Scientist: The target is the YIR protein from Plasmodium yoelii 17X.

Its sequence is: MYDDDFKKHCTNGNCVDDTDKINARCLYIFDTFFKNDSGLENDAKGNIYIVQYILIWLSYVLSLIKINQDDNRTFFYNNYIEKHHTYKTKINGLTGYQNYKDLIDENNYILSMDKSIIYKLYDAFSTLCDIYIEFDPKDLNCEKSSEKIITLVKISAIFMY

The starting minibinder is: MKEEEKEEAKAILRKYLKKKGYSEEIISLAVNIKAKSLEGNEEEYAQLYRILKSKKFQEKLKQ

Backbone model:
Amino acid sequence: MYDDDFKKHCTNGNCVDDTDKINARCLYIFDTFFKNDSGLENDAKGNIYIVQYILIWLSYVLSLIKINQDDNRTFFYNNYIEKHHTYKTKINGLTGYQNYKDLIDENNYILSMDKSIIYKLYDAFSTLCDIYIEFDPKDLNCEKSSEKIITLVKISAIFMY
Amino acid sequence: MKEEEKEEAKAILRKYLKKKGYSEEIISLAVNIKAKSLEGNEEEYAQLYRILKSKKFQEKLKQ
């Protein structure tokens, strides 16, 4: 992950402003999960709900930067999501959605949440990895959080009876 | 995943977040969003977490 991967989303290969850098990272994430591979079919694009986590991250990082704006998220939407052609480029193989902007707009309520709620929500998702650490302390990357939660359900049912 | 297992996972997740001290508003939002991911490809969520936590990705985005 790397300067070249981000720089392709920067004007003339150079991101200067904090919002340009955030935009490059946002597009990198969307490309990672939704851009079609040229030759290999797999199930990588089946879960559109990952967009909700992307938007929680985006809302959080936009709240951290100081720009002379009333709402950094409104500024970012109007100047990047609405205008940048990559957000409006058609995604092949995604039924019901044409592009990244459509995915973002479906979940726009996350970009409109109160900043105090977004901060706490992002913090909550950062702590969900602790469930994994309690049951598998070597998995510090939270690689199977959903499966671990299901395992916790099964373990809790046994111990409660 | 069965609907019963999904509801039990949500209850455990809710109890965990309550123990950590989050408000009911935050717990309800987090549980609802995470519940949608319980039917998805969990490797994708792990990959997203790895990307978001990487040093180079977070560089210049924190204070």

All structures and outcomes here are computed predictions rather than laboratory measurements.

The first variant changes binder alanine 30 to glycine and lysine 53 to glutamate. Ala30 rests against target Phe125, while Lys53 only grazes target Ser126. Would these replacements hurt the predicted grip?

Colleague: Yes, predicted binding weakens greatly, and the binder has no reliable placement. Glycine removes the methyl group facing Phe125 and may loosen the binder's second helix, though the charge reversal could also matter. The starting design remains the running best.

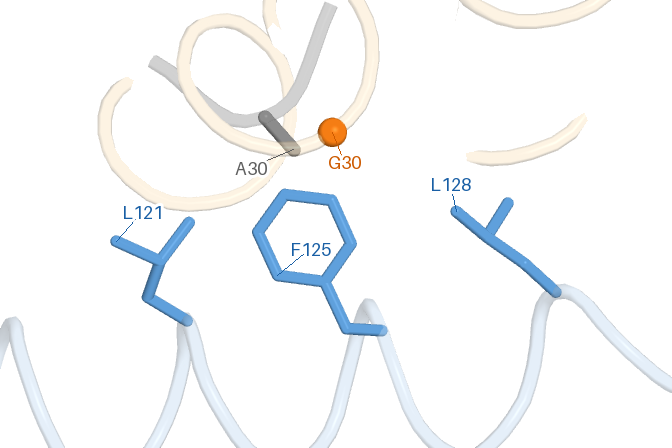
Alanine 30 to glycine, overlaid on the earlier pose near target Phe125, with the old side chain gray, the new orange and target residues blue. Dashes in these pictures mark polar contacts in a single prediction; the text counts only contacts that most of the models share.

Scientist: Next come binder leucine 38 to glutamate and leucine 61 to glutamine. Leu38 has no steady partner, and Leu61 lies against target Ile22 and Arg25. Is predicted binding unaffected?

Colleague: No, it drops sharply, leaving the pose uncertain. Both replacements trade a nonpolar side chain for a polar one, which could weaken the fourth helix's contact or the binder's own fold.

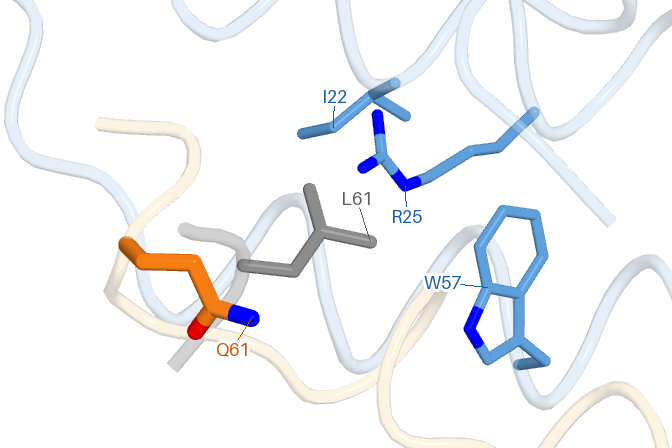
Leucine 61 to glutamine, overlaid on the earlier pose near target Ile22, Arg25 and Trp57.

Scientist: Take binder isoleucine 12 to aspartate and serine 54 to methionine. Ile12 brushes target Leu152, Val153 and Ser156, and Ser54 brushes target Met1. Does modelled binding rise?

Colleague: No, it falls steeply, and no dependable pose emerges. Aspartate probably fits poorly beside a mostly nonpolar patch, but its effect cannot be separated from the methionine's.

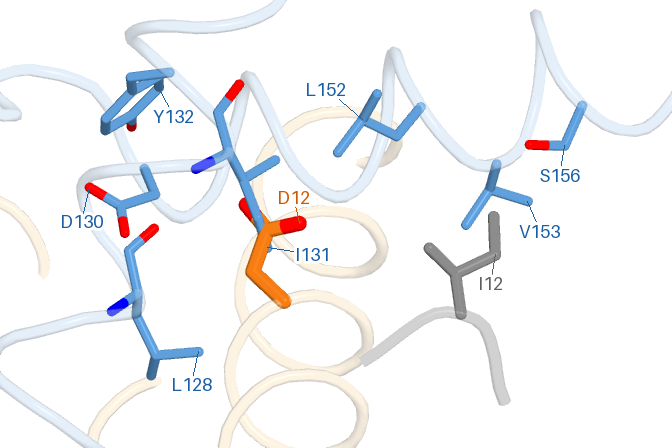
Isoleucine 12 to aspartate, overlaid on the earlier pose near target Leu152, Val153 and Ser156.

Scientist: Binder Ser37 hydrogen-bonds to target Tyr53, and binder Glu42 touches target Glu147. Summarise the consequence of serine 37 to threonine with glutamate 42 to threonine.

Colleague: Reduced predicted binding. Thr37 touches Tyr53 without the hydrogen bond, and Thr42 meets target Ser146. The lost bond may contribute, and new contacts with target Asp123 and Thr127 do not compensate.

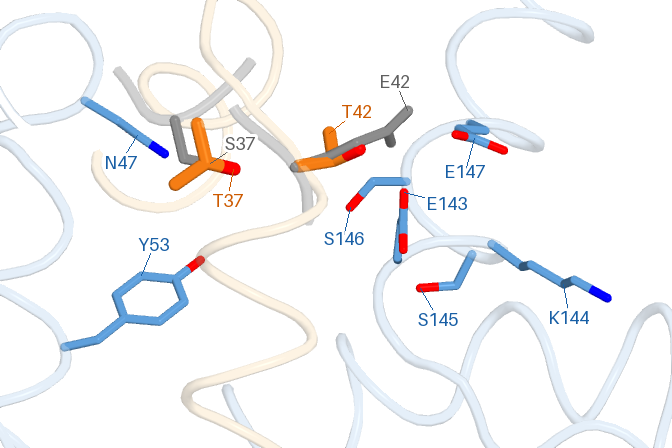
Serine 37 to threonine and glutamate 42 to threonine, with target Tyr53, Ser146 and Glu147.

Scientist: Binder Glu25 sits against target Ile117, and binder Leu29 against target Met113. Would glutamate 25 to aspartate with leucine 29 to valine hurt the grip?

Colleague: Yes, predicted binding is far weaker, with no trustworthy pose. The shorter side chains may miss their partners, and both favor a helix less than the originals do.

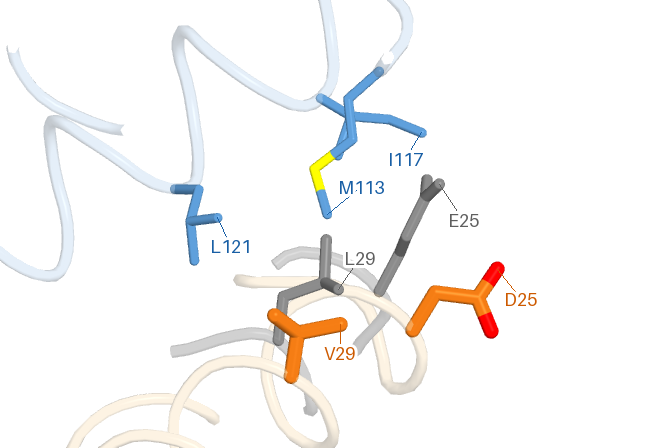
Glutamate 25 to aspartate and leucine 29 to valine, with target Met113, Ile117 and Leu121.

Scientist: Now binder isoleucine 12 to threonine and phenylalanine 57 to leucine. Ile12 skims the patch around target Val153, while Phe57 nestles among target Met1, Phe6, Arg25, Ile29 and Trp57. Is binding expected to stay unchanged?

Colleague: No, it is expected to drop, and the placement becomes doubtful. Leucine may fill that pocket less well than phenylalanine, although the more polar Thr12 could share the blame.

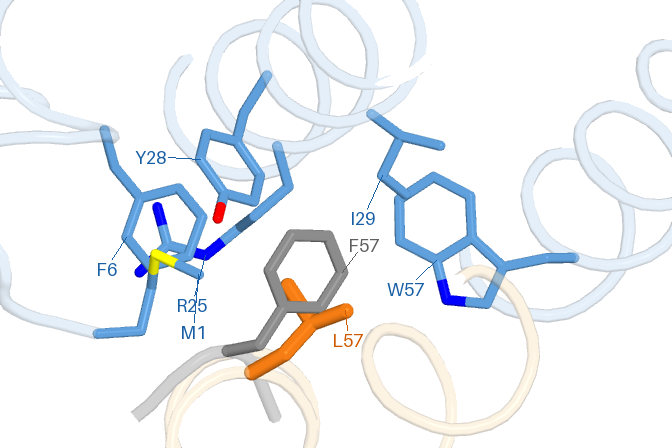
Phenylalanine 57 to leucine, with target Phe6, Arg25, Ile29 and Trp57.

Scientist: Consider binder isoleucine 12 to methionine and isoleucine 33 to valine. Unlike the lightly engaged Ile12, Ile33 presses against target Gln52, Tyr53 and Phe125. Does predicted binding rise?

Colleague: No, it falls a long way, and the new contacts cannot be trusted. Both replacements stay hydrophobic, which suggests that size and shape matter at one or both positions.

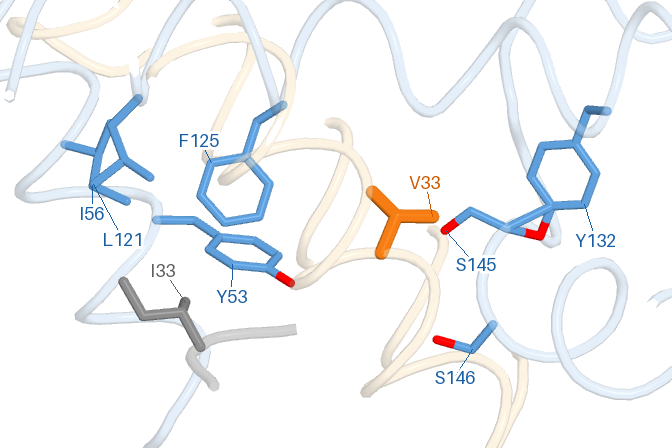
Isoleucine 33 to valine, overlaid on the earlier pose near target Tyr53, Ile56 and Phe125.

Scientist: Binder Tyr16 touches target Ile131 and hydrogen-bonds to the backbone of target Thr127, while binder Glu42 meets target Glu147. Sum up tyrosine 16 to glutamate with glutamate 42 to aspartate.

Colleague: Weaker computed binding, with an unsettled pose. Glutamate is plausibly a poor substitute for a ring covering Ile131, though shortening residue 42 may also cost something.

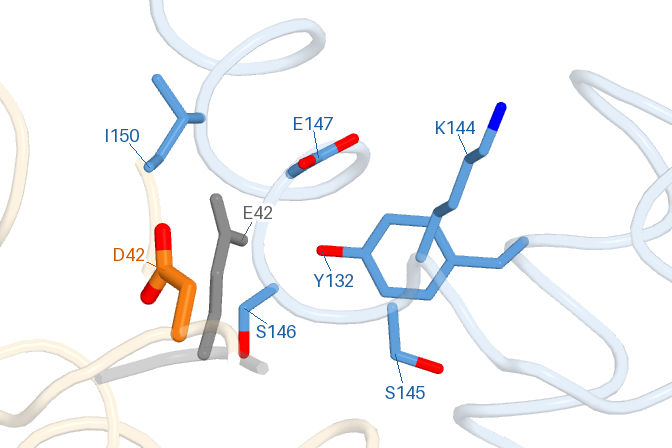
Glutamate 42 to aspartate, with target Lys144, Ser146 and Glu147.

Scientist: Next are binder lysine 34 to tyrosine and phenylalanine 57 to tryptophan. Lys34 lies on target Ile149, and Phe57 occupies the pocket by target Phe6. Would these hurt the grip?

Colleague: Yes, predicted binding weakens. Tyr34 meets target Leu152, and the new tryptophan stays in the pocket but loses target Met1 and the backbone hydrogen bond to target Arg25. The pose shifts, parting binder Ile33 from target Phe125 and binder Leu48 from target Tyr53. Extra bulk may be disturbing the fit elsewhere.

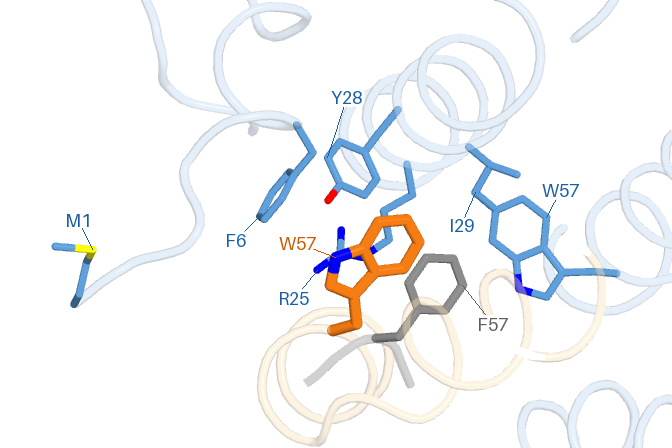
Phenylalanine 57 to tryptophan, with target Met1, Phe6, Arg25 and Trp57.

Scientist: With binder Glu42 still beside target Glu147 and Phe57 in its pocket, would glutamate 42 to valine and phenylalanine 57 to glutamate leave predicted binding unaffected?

Colleague: No, it drops heavily, and no convincing pose remains. Putting a carboxylate in a largely hydrophobic pocket is a likely cause, though valine's part is unknown.

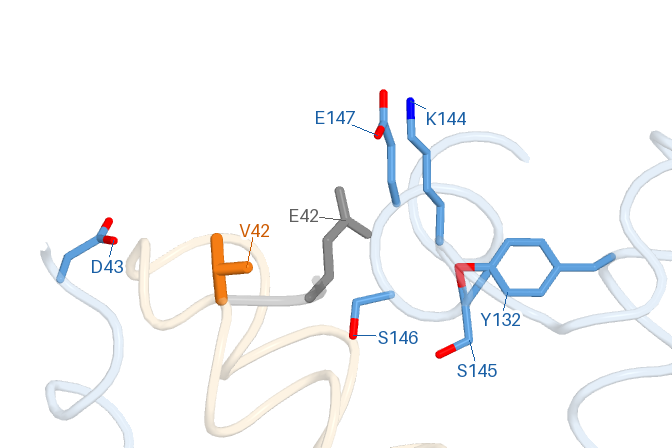
Glutamate 42 to valine, overlaid on the earlier pose near target Ser146 and Glu147.

Scientist: Take binder lysine 20 to phenylalanine and glutamate 42 to arginine. Lys20 just reaches target Asp130, and Glu42 contacts target Glu147. Does modelled binding rise?

Colleague: No, it stays about level, so the running best stands. In a shifted pose, Phe20 covers target Thr127 and Ile131, while Arg42 grazes target Glu143. Binder Tyr16 leaves Ile131 for target Val153, so the new ring may merely trade one contact for another.

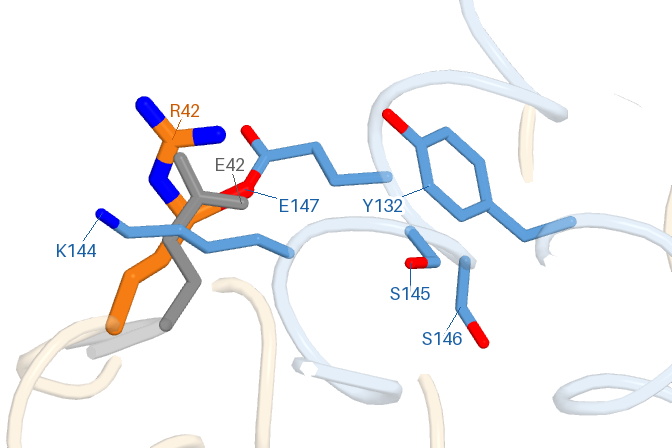
Glutamate 42 to arginine, with target Tyr132, Lys144 and Glu147.

Scientist: Binder Leu17 lightly touches target Ala124 and Leu128, and binder Ile51 rests on target Met1, Tyr28 and Phe33. What follows from leucine 17 to lysine with isoleucine 51 to alanine?

Colleague: Greatly reduced predicted binding, without a reliable pose. Lysine brings charge toward a nonpolar surface and alanine removes hydrophobic bulk, so either could be responsible.

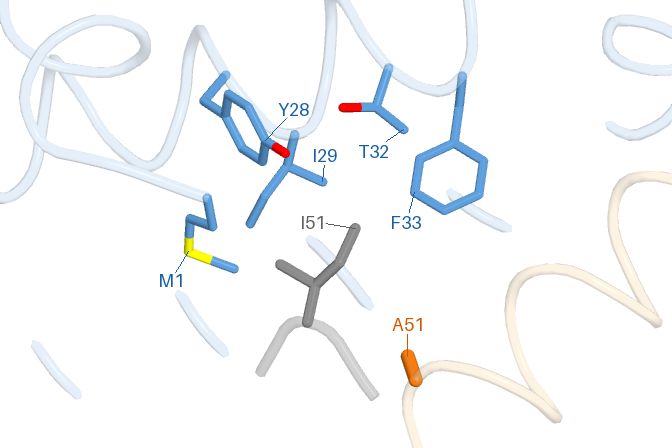
Isoleucine 51 to alanine, overlaid on the earlier pose near target Met1, Tyr28 and Phe33.

Scientist: Now binder alanine 30 to valine and alanine 46 to lysine. Ala30 contacts target Phe125, and Ala46 skims target Cys142 and Glu143. Would the grip suffer?

Colleague: No, predicted binding holds roughly steady, and the starting design stays the running best. Val30 keeps Phe125, and Lys46 reaches target Tyr132. As the pose shifts, binder Glu44 gains a hydrogen bond to target Asn47 and binder Ser37 loses its bond to target Tyr53. These changes may cancel.

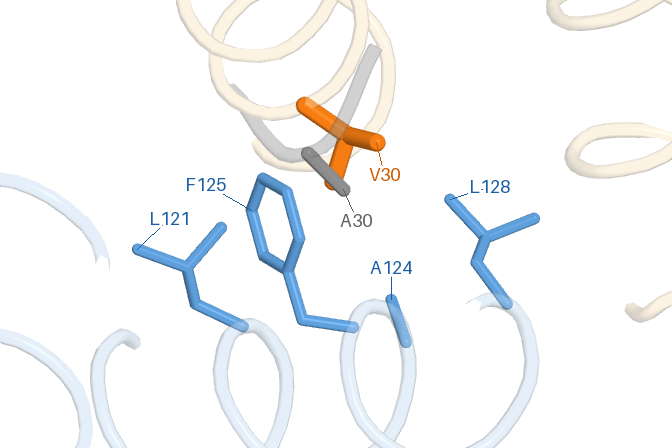
Alanine 30 to valine, with target Ala124, Phe125 and Leu128.

Scientist: Binder Ala9 only grazes target Val153, as binder Gly40 does target Asn47. Is it true that alanine 9 to phenylalanine with glycine 40 to alanine leaves predicted binding unaffected?

Colleague: No, it rises greatly, and this variant becomes the running best. Phe9 has no steady target partner and Ala40 still only brushes Asn47, so their contacts don't explain the gain. The pose shifts, bringing binder Lys20 and Tyr22 into new contacts with target Thr127, while binder Tyr45 loses some around target Asn47 and Ile50. Phenylalanine might brace the fold, or alanine might stiffen the loop, but neither is tested alone.

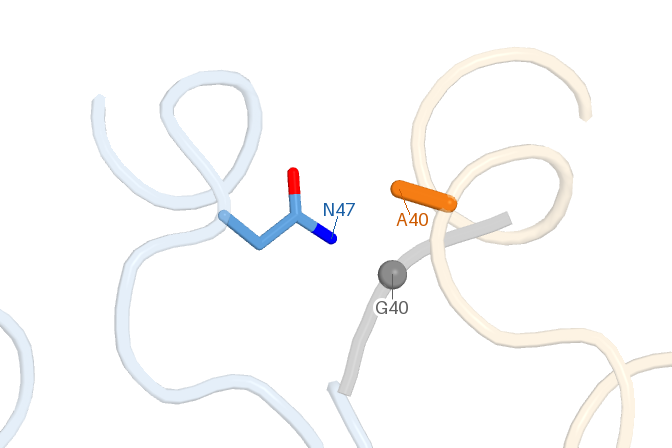
Glycine 40 to alanine, with target Asn47.

Scientist: With both carried forward, take binder leucine 17 to glutamate and tyrosine 22 to aspartate. Leu17 now rests on target Leu128, and Tyr22 covers target Ala124 while hydrogen-bonding to target Asp123 and Thr127. Does computed binding rise?

Colleague: No, it falls far below the running best, with no dependable placement. Aspartate may repel Asp123, and glutamate probably suits Leu128 poorly.

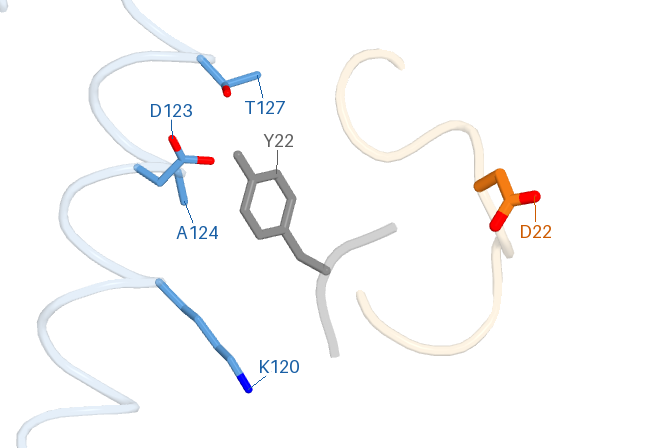
Tyrosine 22 to aspartate, overlaid on the earlier pose near target Asp123, Ala124 and Thr127.

Scientist: Binder Leu13 brushes target Leu128 and Ile131, and binder Leu17 lies on that same leucine. Summarise leucine 13 to lysine with leucine 17 to lysine.

Colleague: Much weaker predicted binding, and an uncertain pose. Every variant with a charge at position 17 has fared badly, which suggests this helix face needs to be nonpolar, although each carries another replacement.

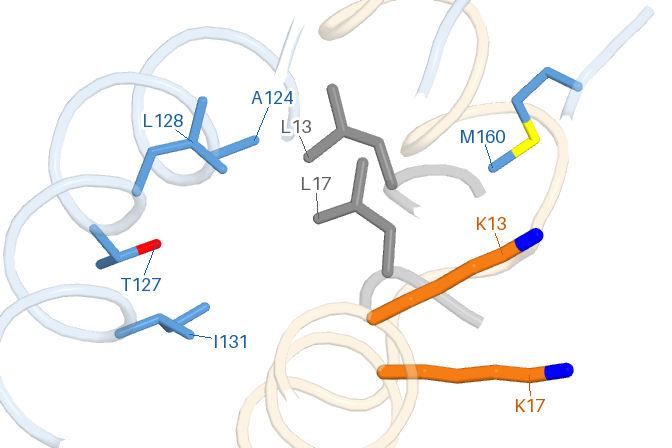
Leucine 13 to lysine and leucine 17 to lysine, with target Thr127, Leu128 and Ile131.

Scientist: Next are binder tyrosine 22 to phenylalanine and glutamate 44 to tyrosine. Tyr22 hydrogen-bonds to target Asp123 and Thr127, and Glu44 to target Ser145 and Ser146. Would these hurt the grip?

Colleague: Yes, modelled binding weakens. Phe22 keeps the ring's contacts, and Tyr44 touches target Asn141, but those hydrogen bonds all disappear, which may explain the decline. Binder Ala30 also leaves target Phe125, and binder Lys36 leaves target Tyr49.

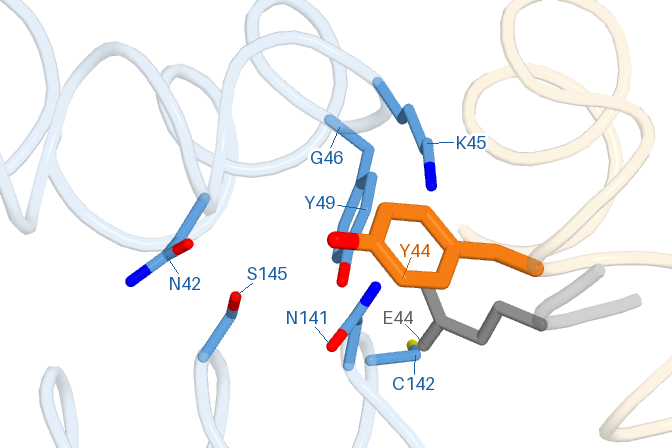
Glutamate 44 to tyrosine, with target Asn141 and Ser145.

Scientist: In the running best, binder Leu48 touches target Tyr132, and binder Ile51 touches target Tyr132, Phe135 and Asp136. Is predicted binding unaffected by leucine 48 to valine with isoleucine 51 to valine?

Colleague: Yes, essentially, and neither is kept. Val48 retains Tyr132, Val51 only skims target Ile131 and Phe135, and binder Gln47 loses its hydrogen bond to Asp136. Those lost contacts apparently contribute little in this pose.

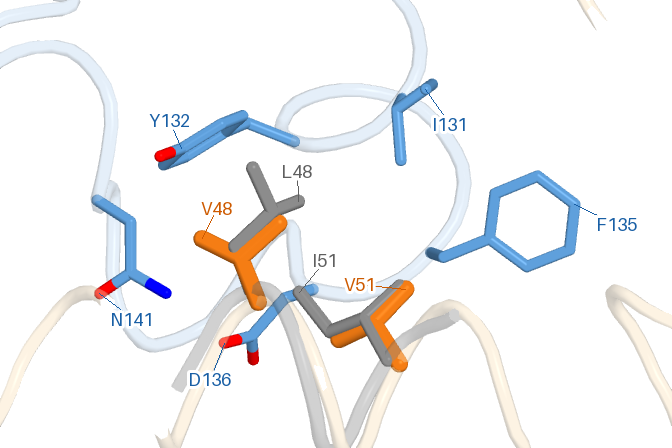
Leucine 48 to valine and isoleucine 51 to valine, with target Tyr132, Phe135 and Asp136.

Scientist: Consider binder lysine 36 to glutamine and leucine 48 to serine. Lys36 lies against target Tyr49, and Leu48 against target Tyr132. Does predicted binding rise?

Colleague: Yes, it rises, making this the running best. Gln36 keeps Tyr49 and hydrogen-bonds to target Gln52 and Tyr109. In a shifted pose, Ser48 meets target Phe33 and Ile50 and bonds to the backbone of target Ala44, while binder Lys34 gains a bond to Tyr132. Well-placed neutral polar groups probably help, though neither replacement can take sole credit.

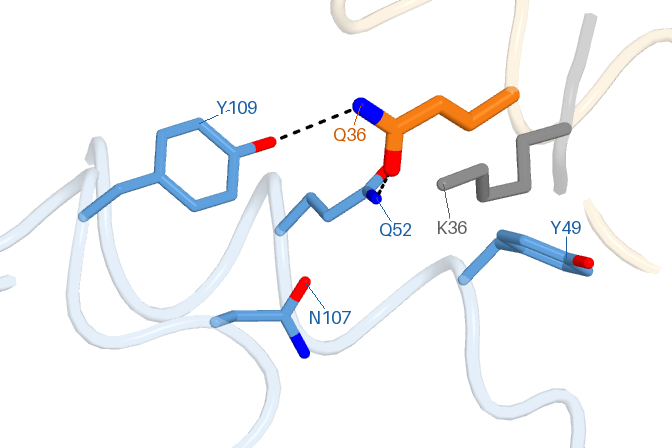
Lysine 36 to glutamine, with target Tyr49, Gln52 and Tyr109.

Scientist: Which design is best overall?

Colleague: That one, combining alanine 9 to phenylalanine, lysine 36 to glutamine, glycine 40 to alanine and leucine 48 to serine. It is predicted to bind far better than the start, with a confidently modelled interface.

Its sequence is: MKEEEKEEFKAILRKYLKKKGYSEEIISLAVNIKAQSLEANEEEYAQSYRILKSKKFQEKLKQ

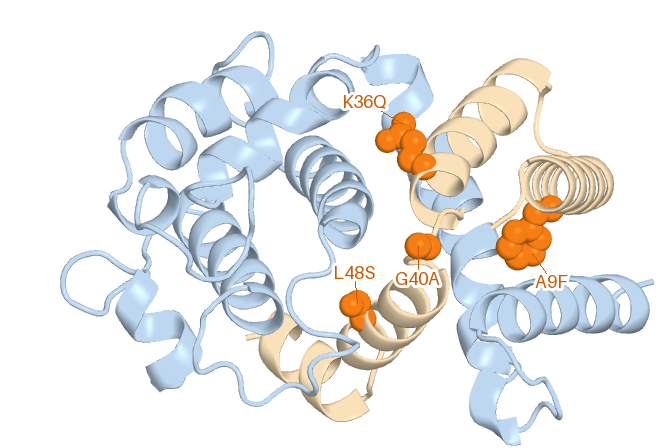
The whole final complex, with the target pale blue, the binder pale orange and side chains that differ from the start as orange spheres.

Scientist: What does this target want from a binder?

Colleague: Since the replacements come in pairs, preferences at single positions are inferences. The predictions favor a hydrophobic center: binder Leu13 and Leu17 against target Leu128, Tyr16 against target Ile131, and Ile33 against target Phe125, supported by alanine or valine at position 30. In the final pose, binder Phe9 reaches target Ile149 and Ile150, Ile12 meets target Val153, and Phe57 rests on target Tyr28, Ile29 and Thr32.

Around that center, they favor neutral hydrogen-bonding groups on the binder: Tyr22 for target Asp123 and Thr127, Gln36 for target Gln52 and Tyr109, and Ser48 for the backbone of target Ala44. Binder Ala40 accompanies Phe9 in the largest predicted gain.

They disfavor charge at binder positions 12, 13, 16, 17, 22 and 57, glycine at 30, and shorter side chains at 25, 29 and 33. Bulk alone seems a poor guide, since variants with either leucine or tryptophan at 57 are predicted to bind less well than the design with phenylalanine.